# Minibinder mutations against 6-carboxy-5,6,7,8-tetrahydropterin synthase

A binder at this site had to cover nonpolar side chains while accommodating the polar groups among them. The target, 6-carboxy-5,6,7,8-tetrahydropterin synthase from Actinomycetes, presented helices bearing leucines, a tryptophan and histidines beside an exposed strand, with charged residues around the rim.

Target sequence: MHSITVRHNFETAHRLPHLPGKCESLHGHSWWAAVTLCASELPEDKVVVDFGTVKRLLRGWIDHHLDHGVLLGDGDPLVPVLADHGKVFVMAGWPTVEAVAELLGEVAGKLLSGILDTDEVHVAEVTVTETHLNQAMWRPPATPVPEAGP

Starting minibinder, 93 residues: MILSDKSKEEAIKILEEVKKKPNYIVEVLMRVMGAYNYMVVSPDEILKLFKKGYSVKEALEYFKKEMLRRRGRLVEGQKNIEFTLYVIDVDKN

The two are predicted to dock like this:
């Protein structure tokens, strides 16, 4: 069993207008993501090379889509207000720390499946920290959902 | 780079080059009210559709349906939704 954890930070604003208090206003955080990838049956040198590729692509994805941007829920009236003024990522539902963790797990899983054609490698865990005080963990369901094929 | 505005022949050439280098990500981009959501797809998924006779437009329609199934709440009640196939080079920040 081999595992590698990909860590990356990003600076992203969000808001949770469905909650009372400070989260209702648009605000920014330093975020940290930790994505753990596991392999059970691969040669060690293949694991190092392939996980290195996933690490680079996942960091690049975060930098392209999240870093220095804004996360908004799909029902947020700020979406049309901000769309032409920066990098706005629209999420299904509200952009909670838990929702971001799930998003990164989905992205990492798709990147893995695009690089490795085996099911012996998977995303084991995603941890997202919003500041030093708020953390969420996501894990894949016990039975993976098959990807739609052509 | 936008794949969905290329001819099928040009898209095949781009995807084959993309497969050779480990610095590209292919995505479906959904624009909703000028903002974005993304779904990663593999080059092989697209090339398989082309081998089955899909046009570029038909391949985009296939991934659009999958994206809507997974993100259906994002599109509830929305009328101006655009879908694009994109290639990102992670070495170009």
């Amino acid at each position: 069993m081999h595992s590698i954890t990909v860590r990356h930070n990003f600076e992203t604003a969000h808001r949770l207008p469905h909650l009372p208090g400070k989260c209702e206003s648009l605000h920014g955080h330093s975020w940290w993501a930790a994505v753990t990838l596991c392999a059970s049956e691969l040669p060690e040198d293949k694991v190092v090379v392939d996980f290195g590729t996933v690490k680079r692509l996942l960091r690049g994805w975060i930098d392209h889509h999240l870093d220095h941007g804004v996360l908004l829920g799909d029902g947020d009236p700020l979406v049309p207000v901000l769309a032409d003024h920066g990098k706005v990522f629209v999420m299904a539902g509200w952009p909670t720390v838990e929702a971001v963790a799930e998003l990164l797990g989905e992205v990492a899983g798709k990147l893995l499946s695009g690089i490795l054609d085996t099911d012996e490698v998977h995303v084991a865990e995603v941890t997202v920290t919003e500041t030093h005080l708020n953390q969420a963990m996501w894990r894949p369901p016990a039975t993976p959902v098959p990807e739609a094929g052509p | 780079m936008i794949l969905s505005d290329k001819s099928k022949e040009e898209a095949i050439k781009i995807l084959e080059e993309v497969k050779k280098k480990p610095n590209y990500i292919v995505e479906v981009l959904m624009r909703v009210m000028g903002a974005y959501n993304y779904m990663v797809v593999s080059p092989d998924e697209i090339l398989k559709l082309f081998k089955k006779g899909y046009s570029v437009k038909e391949a985009l329609e296939y991934f659009k349906k999958e994206m809507l199934r997974r993100r259906g709440r994002l599109v509830e009640g929305q009328k101006n939704i655009e879908f694009t196939l994109y290639v990102i080079d992670v070495d170009k920040n």

All structures and binding changes described here were computed, and none was measured in the lab. Each candidate was made from the running best and compared with it.

## Ile88Pro

Ile88, in the binder's third strand, rested against target His64 and His65. The predicted call on Ile88Pro was far worse binding.

No reliable bound structure emerged. Proline lacks a backbone NH and restricts backbone geometry, so it probably disrupted the strand facing the histidines.

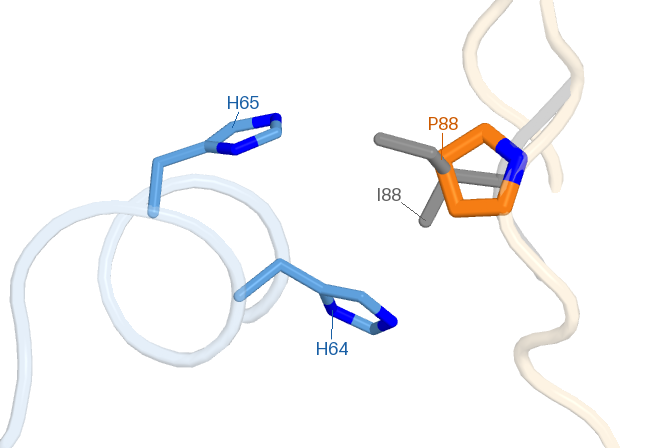
Ile88Pro is overlaid on the earlier pose near target His64 and His65, with the old side chain gray, the new one orange and target residues blue. Here and below, any dashes link polar atoms that lie close in one sampled model; some don't hold up in repeat predictions, and the text doesn't count them.

## Val90Trp

Binder Val90 sat in a loop against target Leu57 and Gly60. As for Val90Trp, the binder ended up with far weaker predicted binding.

The complex could not be modelled with confidence. Glycine lets a neighbour approach the target helix closely, and a spot that suited valine may have had no room for an indole ring.

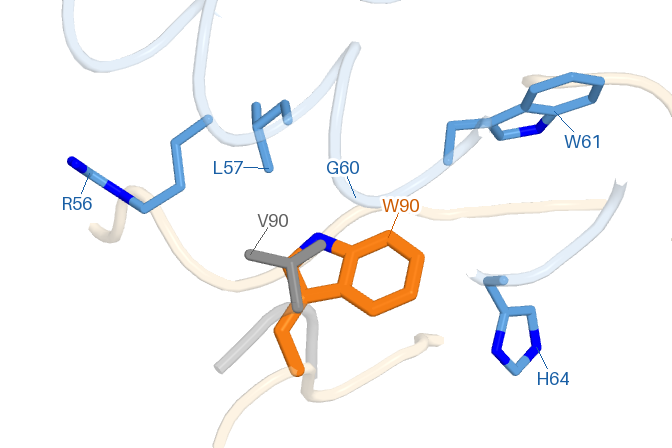
Val90Trp is shown with target Arg56, Leu57, Gly60, Trp61 and His64.

## Ile25Thr and Asn93Ser

Ile25, in the binder's first strand, lay against target Leu57, Trp61 and Leu111, while the binder's terminal Asn93 only grazed target His64. By the model's reckoning, the candidate with Ile25Thr and Asn93Ser was a far weaker binder than the running best.

Its placement was uncertain. Putting a smaller, polar threonine into a hydrophobic cluster seemed the likelier cause, although neither mutation was tested alone.

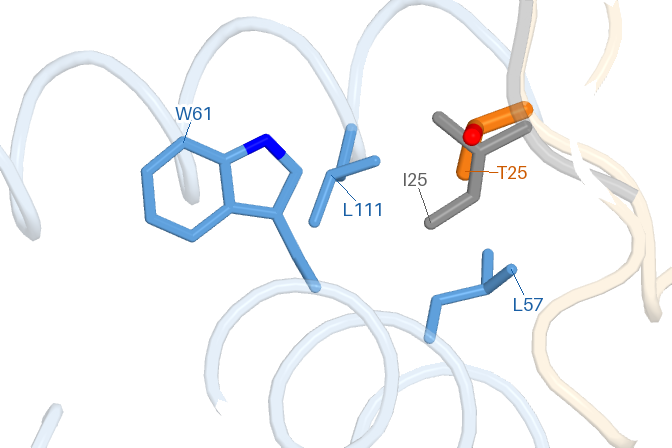
Ile25Thr is shown with target Leu57, Trp61 and Leu111.

## Asp44Asn and Ile88Tyr

Asp44, in the binder's second helix, had no lasting contact with the target, whereas binder Ile88 touched target His64 and His65. On this prediction, Asp44Asn with Ile88Tyr would make binding stronger, and both were carried forward.

Asn44 hydrogen-bonded to target Asp117 and to the backbone of target Ser113 and Leu116, and Tyr88 lay against target His64. Binder Val40 also reached target Val107, while backbone hydrogen bonds from binder Tyr36 to target Val90 and from binder Leu74 to target Asp74 were lost. An amide can donate hydrogen bonds where a carboxylate would be repelled by Asp117, and tyrosine offers histidine a broad ring face. Either change could have accounted for the gain.

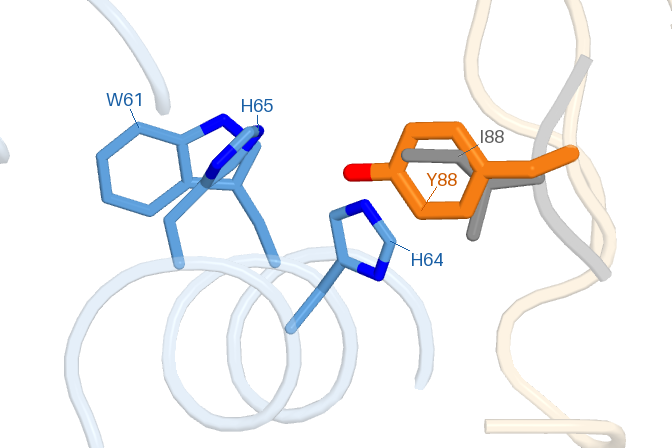
Ile88Tyr is shown with target Trp61, His64 and His65.

## Glu27Pro and Tyr38Arg

Glu27, in the binder's first strand, hydrogen-bonded to target Trp61 and His65, and Tyr38, in its second strand, contacted target His65 and Phe89. Relative to the running best, Glu27Pro with Tyr38Arg greatly weakened the modelled association.

No dependable binding geometry was found. Proline removed a hydrogen-bond acceptor and may have distorted the strand, while arginine put a charge among aromatic rings. Their effects could not be separated.

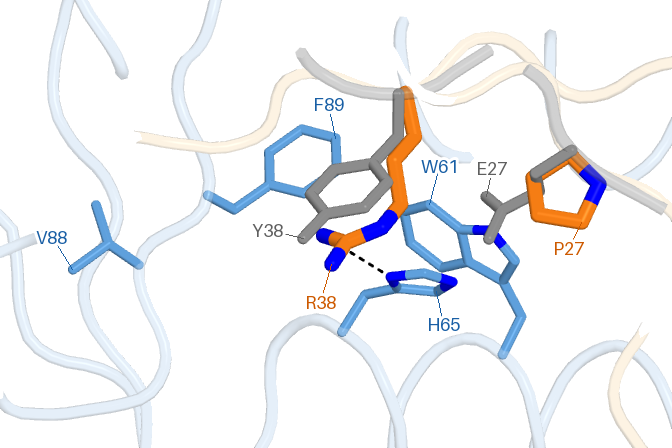
Glu27Pro and Tyr38Arg are shown with target Trp61, His65, Val88 and Phe89.

## Tyr88His

Tyr88, in the binder's third strand, lay against target His64. Under Tyr88His, predicted binding was far worse.

His88 still touched His64, and binder Asn44 lost its hydrogen bond to the backbone of target Leu116. These small shifts did not explain so large a drop. Possibly the position needed a more hydrophobic side chain than histidine.

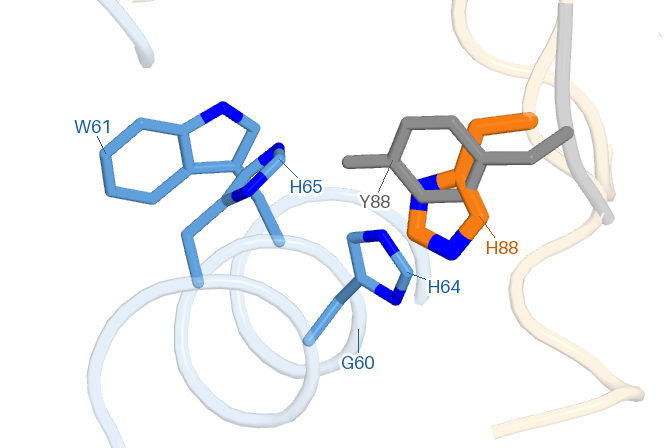
Tyr88His is shown with target Gly60, Trp61, His64 and His65.

## Pro22Tyr and Glu66Tyr

Pro22, in a binder loop, rested on target Thr53, and Glu66, in the binder's third helix, brushed target Lys110. For Pro22Tyr with Glu66Tyr, the computed call was worse binding.

Tyr22 contacted target Thr53 and Ile115 and made a backbone hydrogen bond to target Arg56. Tyr66 grazed target Glu106, and binder Arg73 gained contact with target Asp74. The added contacts did not account for the decline, which may have come from losing proline's rigidity or the glutamate's charge.

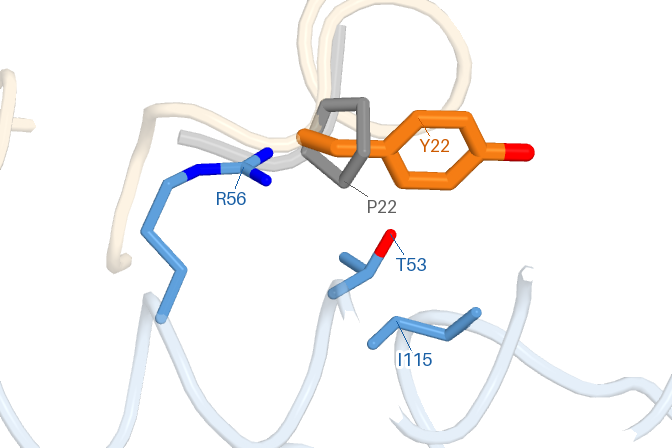
Pro22Tyr is shown with target Thr53, Arg56 and Ile115.

## Asn23Lys

Asn23, in a binder loop, only skimmed target Arg56 and Leu57. With Asn23Lys, the binder ended up binding about as well as before in the prediction, and the mutation was not kept.

Lysine stayed just as peripheral, which probably explained the tolerance. Binder Ser42 gained a hydrogen bond to target Ser113, while binder Asn44 lost its bond to target Asp117.

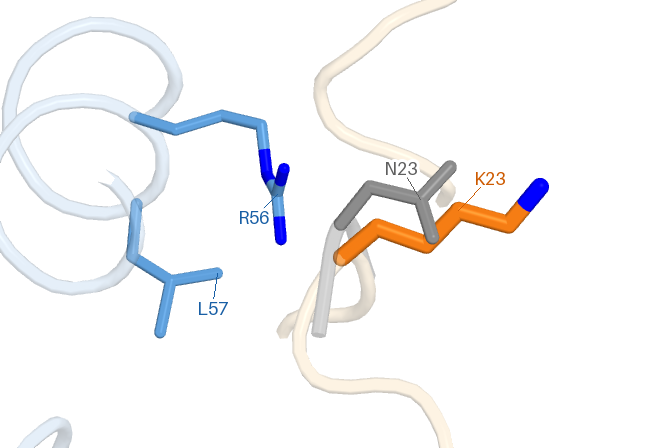
Asn23Lys is shown with target Arg56 and Leu57.

## Lys19Tyr and Arg71Gln

Lys19, in the binder's first helix, formed a salt bridge with target Asp117, and binder loop residue Arg71 leaned on target Ala92. By the model's reckoning, the candidate with Lys19Tyr and Arg71Gln was about as good a binder as the running best, which stayed in place.

Tyr19 touched target Gly114 and hydrogen-bonded to Asp117, which lost its bond to binder Asn44. Gln71 hardly reached target Asp74. The salt bridge appeared replaceable, though the mutations could have offset each other.

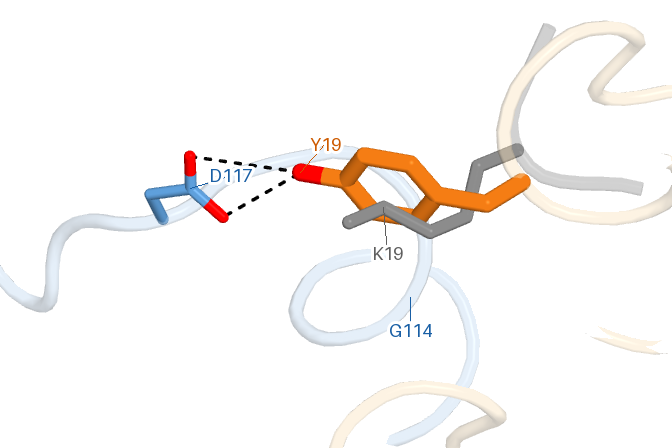
Lys19Tyr is shown with target Gly114 and Asp117.

## Pro22Trp and Glu27Thr

Binder loop residue Pro22 contacted target Thr53, and binder strand residue Glu27 hydrogen-bonded to target Trp61 and His65. On this prediction, Pro22Trp with Glu27Thr would make binding much weaker.

The binder had no well-defined position on the target. Threonine was probably too short to replace glutamate's hydrogen bonds, and tryptophan may have crowded the loop, but neither could be singled out.

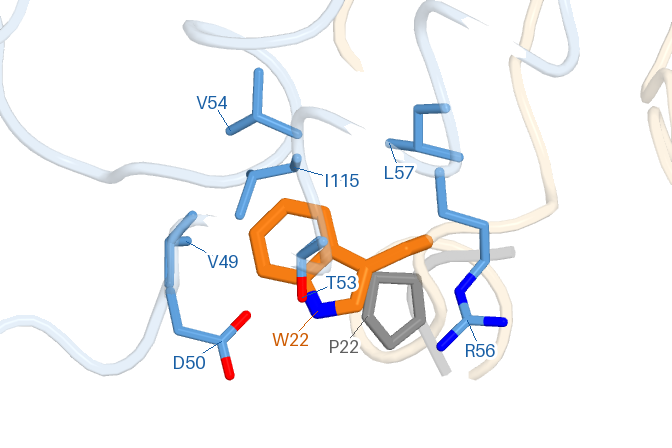
Pro22Trp is overlaid on the earlier pose near target Thr53, Arg56, Leu57 and Ile115.

## Asp91Pro

Asp91, in the binder's C-terminal loop, made only glancing contact with target Arg56. Relative to the running best, Asp91Pro did not appreciably alter the predicted association and was set aside.

Pro91 kept that light contact, while binder Asn93 lost a hydrogen bond to target His64. A loop at the edge of the interface presumably had room for proline's backbone constraint.

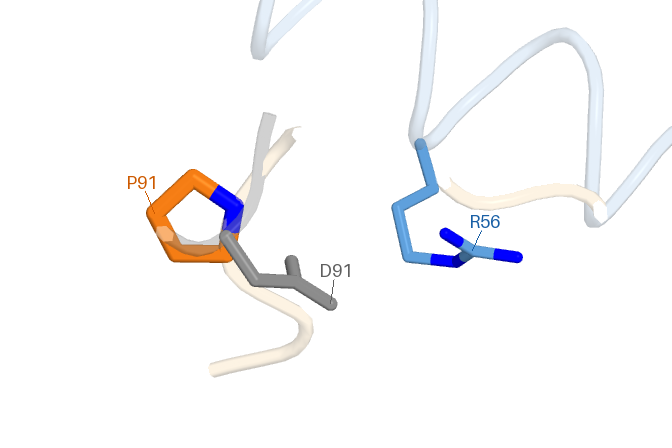
Asp91Pro is shown with target Arg56.

## Val90Ser and Asn93His

In the same loop, binder Val90 touched target Leu57 and Gly60, and in the running best Asn93 lay against target His64 and hydrogen-bonded to it. Under Val90Ser with Asn93His, modelled binding was worse.

Ser90 retained only Gly60, His93 made no persistent contact, and binder Asn44 lost its hydrogen bond to target Asp117. Reduced nonpolar cover for Leu57 and the missing bond to His64 were both plausible causes.

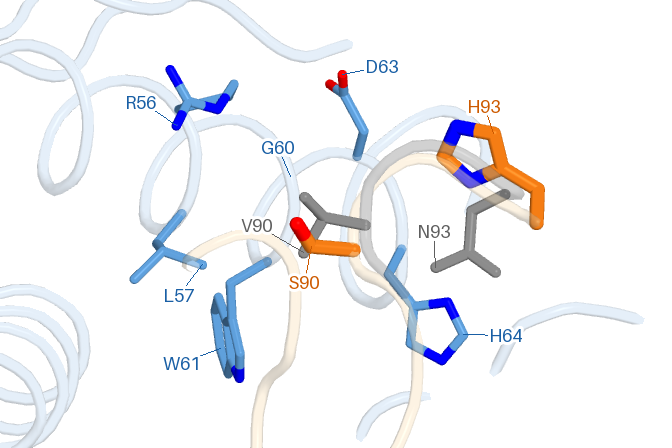
Val90Ser and Asn93His are shown with target Leu57, Gly60, Trp61 and His64.

## Asn37Val

Asn37, in the binder's second strand, scarcely reached target Val90. The predicted call on Asn37Val was better binding, and the mutation joined the running best.

Val37 settled against target Val90, and binder Ser42 gained a hydrogen bond to target Ser113. Valine likely helped by matching a nonpolar neighbour and by favouring the strand conformation, as β-branched residues tend to do.

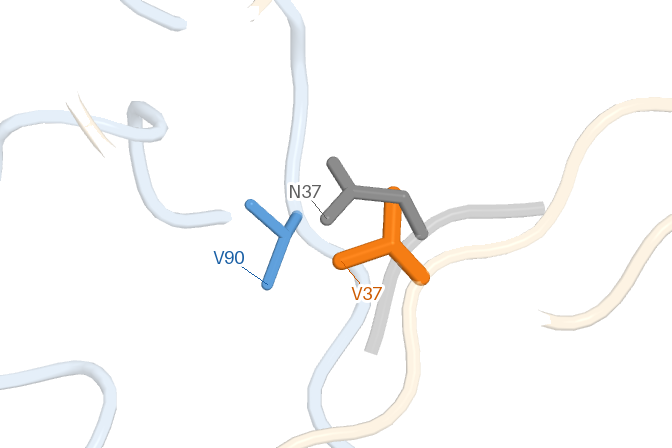
Asn37Val is shown with target Val90.

## Glu27Leu

Glu27, in the binder's first strand, lay against target His65 and hydrogen-bonded to both that residue and target Trp61. As for Glu27Leu, the binder ended up with far poorer predicted binding.

No trustworthy complex was obtained. Leucine offers similar bulk but its side chain cannot accept hydrogen bonds, so this single mutation suggested that the target's ring NH groups needed a polar partner.

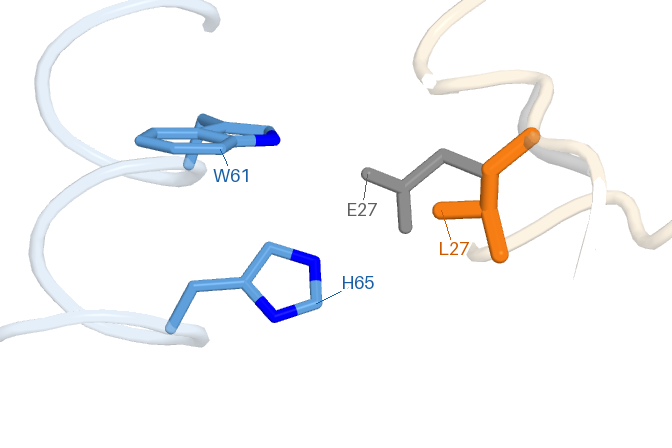
Glu27Leu is overlaid on the earlier pose near target Trp61 and His65.

## Tyr38Met

Tyr38, in the binder's second strand, rested against target His65 and Phe89. By the model's reckoning, the Tyr38Met candidate was a far weaker binder than the running best.

Met38 touched the same residues. Binder Arg71 even gained contact with target Met91 and a hydrogen bond to its backbone, and binder Asp91 formed a salt bridge with target Arg56. The contacts thus left the loss unexplained, though a flexible methionine may have fitted the target's rings less well than a flat aromatic side chain.

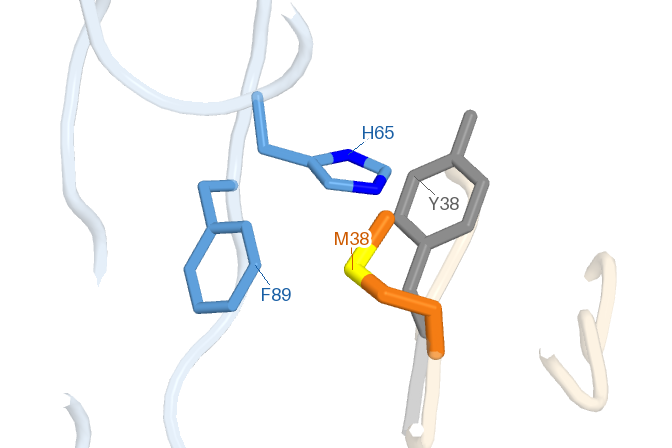
Tyr38Met is shown with target His65 and Phe89.

## Arg71His

Binder loop residue Arg71 hydrogen-bonded to the backbone of target Val90 and touched target Ala92. On this prediction, Arg71His would make binding stronger, so it was carried forward.

His71 kept the Ala92 contact, lay against target Asp74 and hydrogen-bonded to it. Binder Ile25 also regained contact with target Leu57. A compact ring probably fitted between these target loops more readily than a long, mobile arginine.

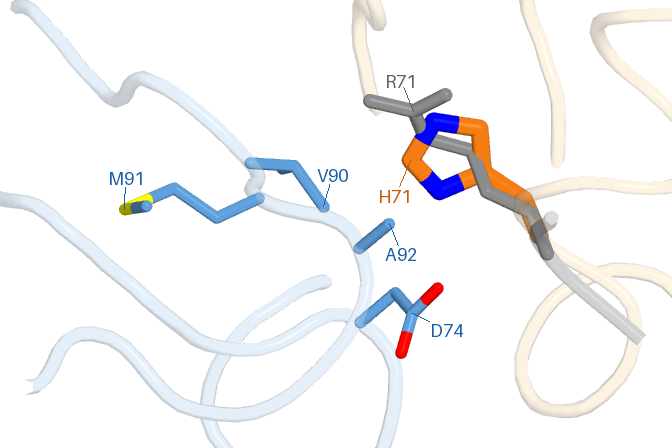
Arg71His is shown with target Asp74, Val90, Met91 and Ala92.

## His71Tyr

The binder's new His71 touched target Asp74 and Ala92, with a hydrogen bond to the former. Under His71Tyr, predicted binding was essentially unaffected, and histidine stayed.

Tyr71 lost the hydrogen bond but spread across target Asp74, Val90, Met91 and Ala92, while binder Arg73 and Leu74 gained backbone hydrogen bonds to Asp74. Either ring seemed to suit the position, with the added contacts perhaps compensating for the lost bond.

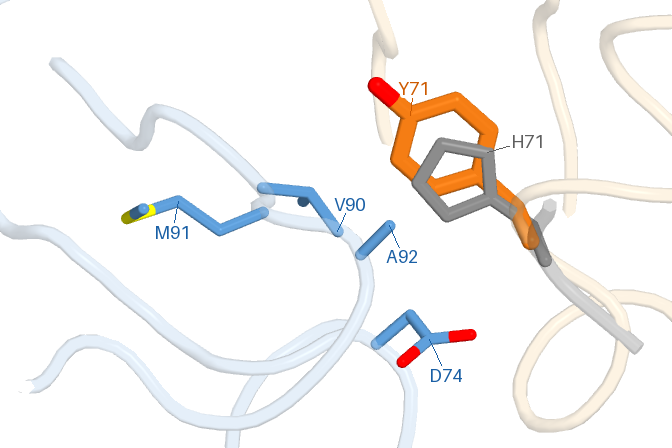
His71Tyr is shown with target Asp74, Val90, Met91 and Ala92.

## Asn44Gln and Tyr88Leu

Binder helix residue Asn44 hydrogen-bonded to the backbone of target Ser113 and Leu116. Binder strand residue Tyr88 lay against target His64 and now also hydrogen-bonded to target His65. Relative to the running best, Asn44Gln with Tyr88Leu left the computed association about the same, and the pair was not adopted.

Gln44 touched target Gly114, and Leu88 kept the His64 contact. Binder Lys19 lost its salt bridge to target Asp117, and binder Ser42 its bonds to the backbone of target Ser113 and Gly114. Unless the mutations offset each other, these polar contacts were dispensable and a nonpolar side chain sufficed at position 88.

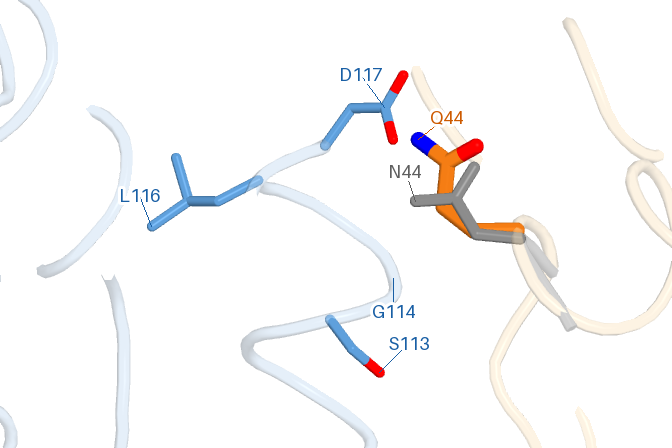
Asn44Gln is shown with target Ser113, Gly114, Leu116 and Asp117.

## The resulting design

The best design overall carried Asn37Val, Asp44Asn, Arg71His and Ile88Tyr. It was predicted to bind far better than the starting design, and its interface was modelled with confidence.

Final sequence: MILSDKSKEEAIKILEEVKKKPNYIVEVLMRVMGAYVYMVVSPNEILKLFKKGYSVKEALEYFKKEMLRRHGRLVEGQKNIEFTLYVYDVDKN

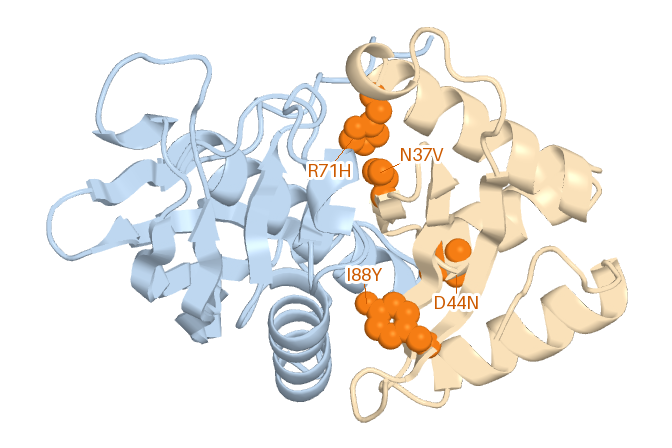
The whole final complex is shown with the target pale blue, the binder pale orange and the side chains that differ from the start as orange spheres.

## What this target wanted from a binder

The predictions favoured a largely nonpolar centre with a well-placed polar partner. Binder Ile25 covered target Leu57, Trp61 and Leu111, Glu27 accepted hydrogen bonds from target Trp61 and His65, and aromatic Tyr38 met target His65 and Phe89. Binder position 88 did best with a sizeable hydrophobic side chain against target His64, either tyrosine or leucine, though each was introduced alongside another mutation. Binder position 90 suited a small nonpolar valine.

Farther out, the predictions favoured valine at binder position 37 against target Val90, and a histidine or tyrosine ring at 71 beside target Asp74 and Ala92. A neutral amide at binder position 44 was compatible with the best predicted binding, but its contribution was never isolated. Binder positions 19, 23 and 91 tolerated the changes tried.

The predictions argued against proline or histidine at binder position 88, tryptophan at 90, and removing the carboxylate at 27 or the ring at 38. Paired mutations also cast doubt on small polar residues at 25 and 90 and large aromatics at 22. Extra contacts alone were a poor guide, since some candidates gained them and were still expected to bind more weakly.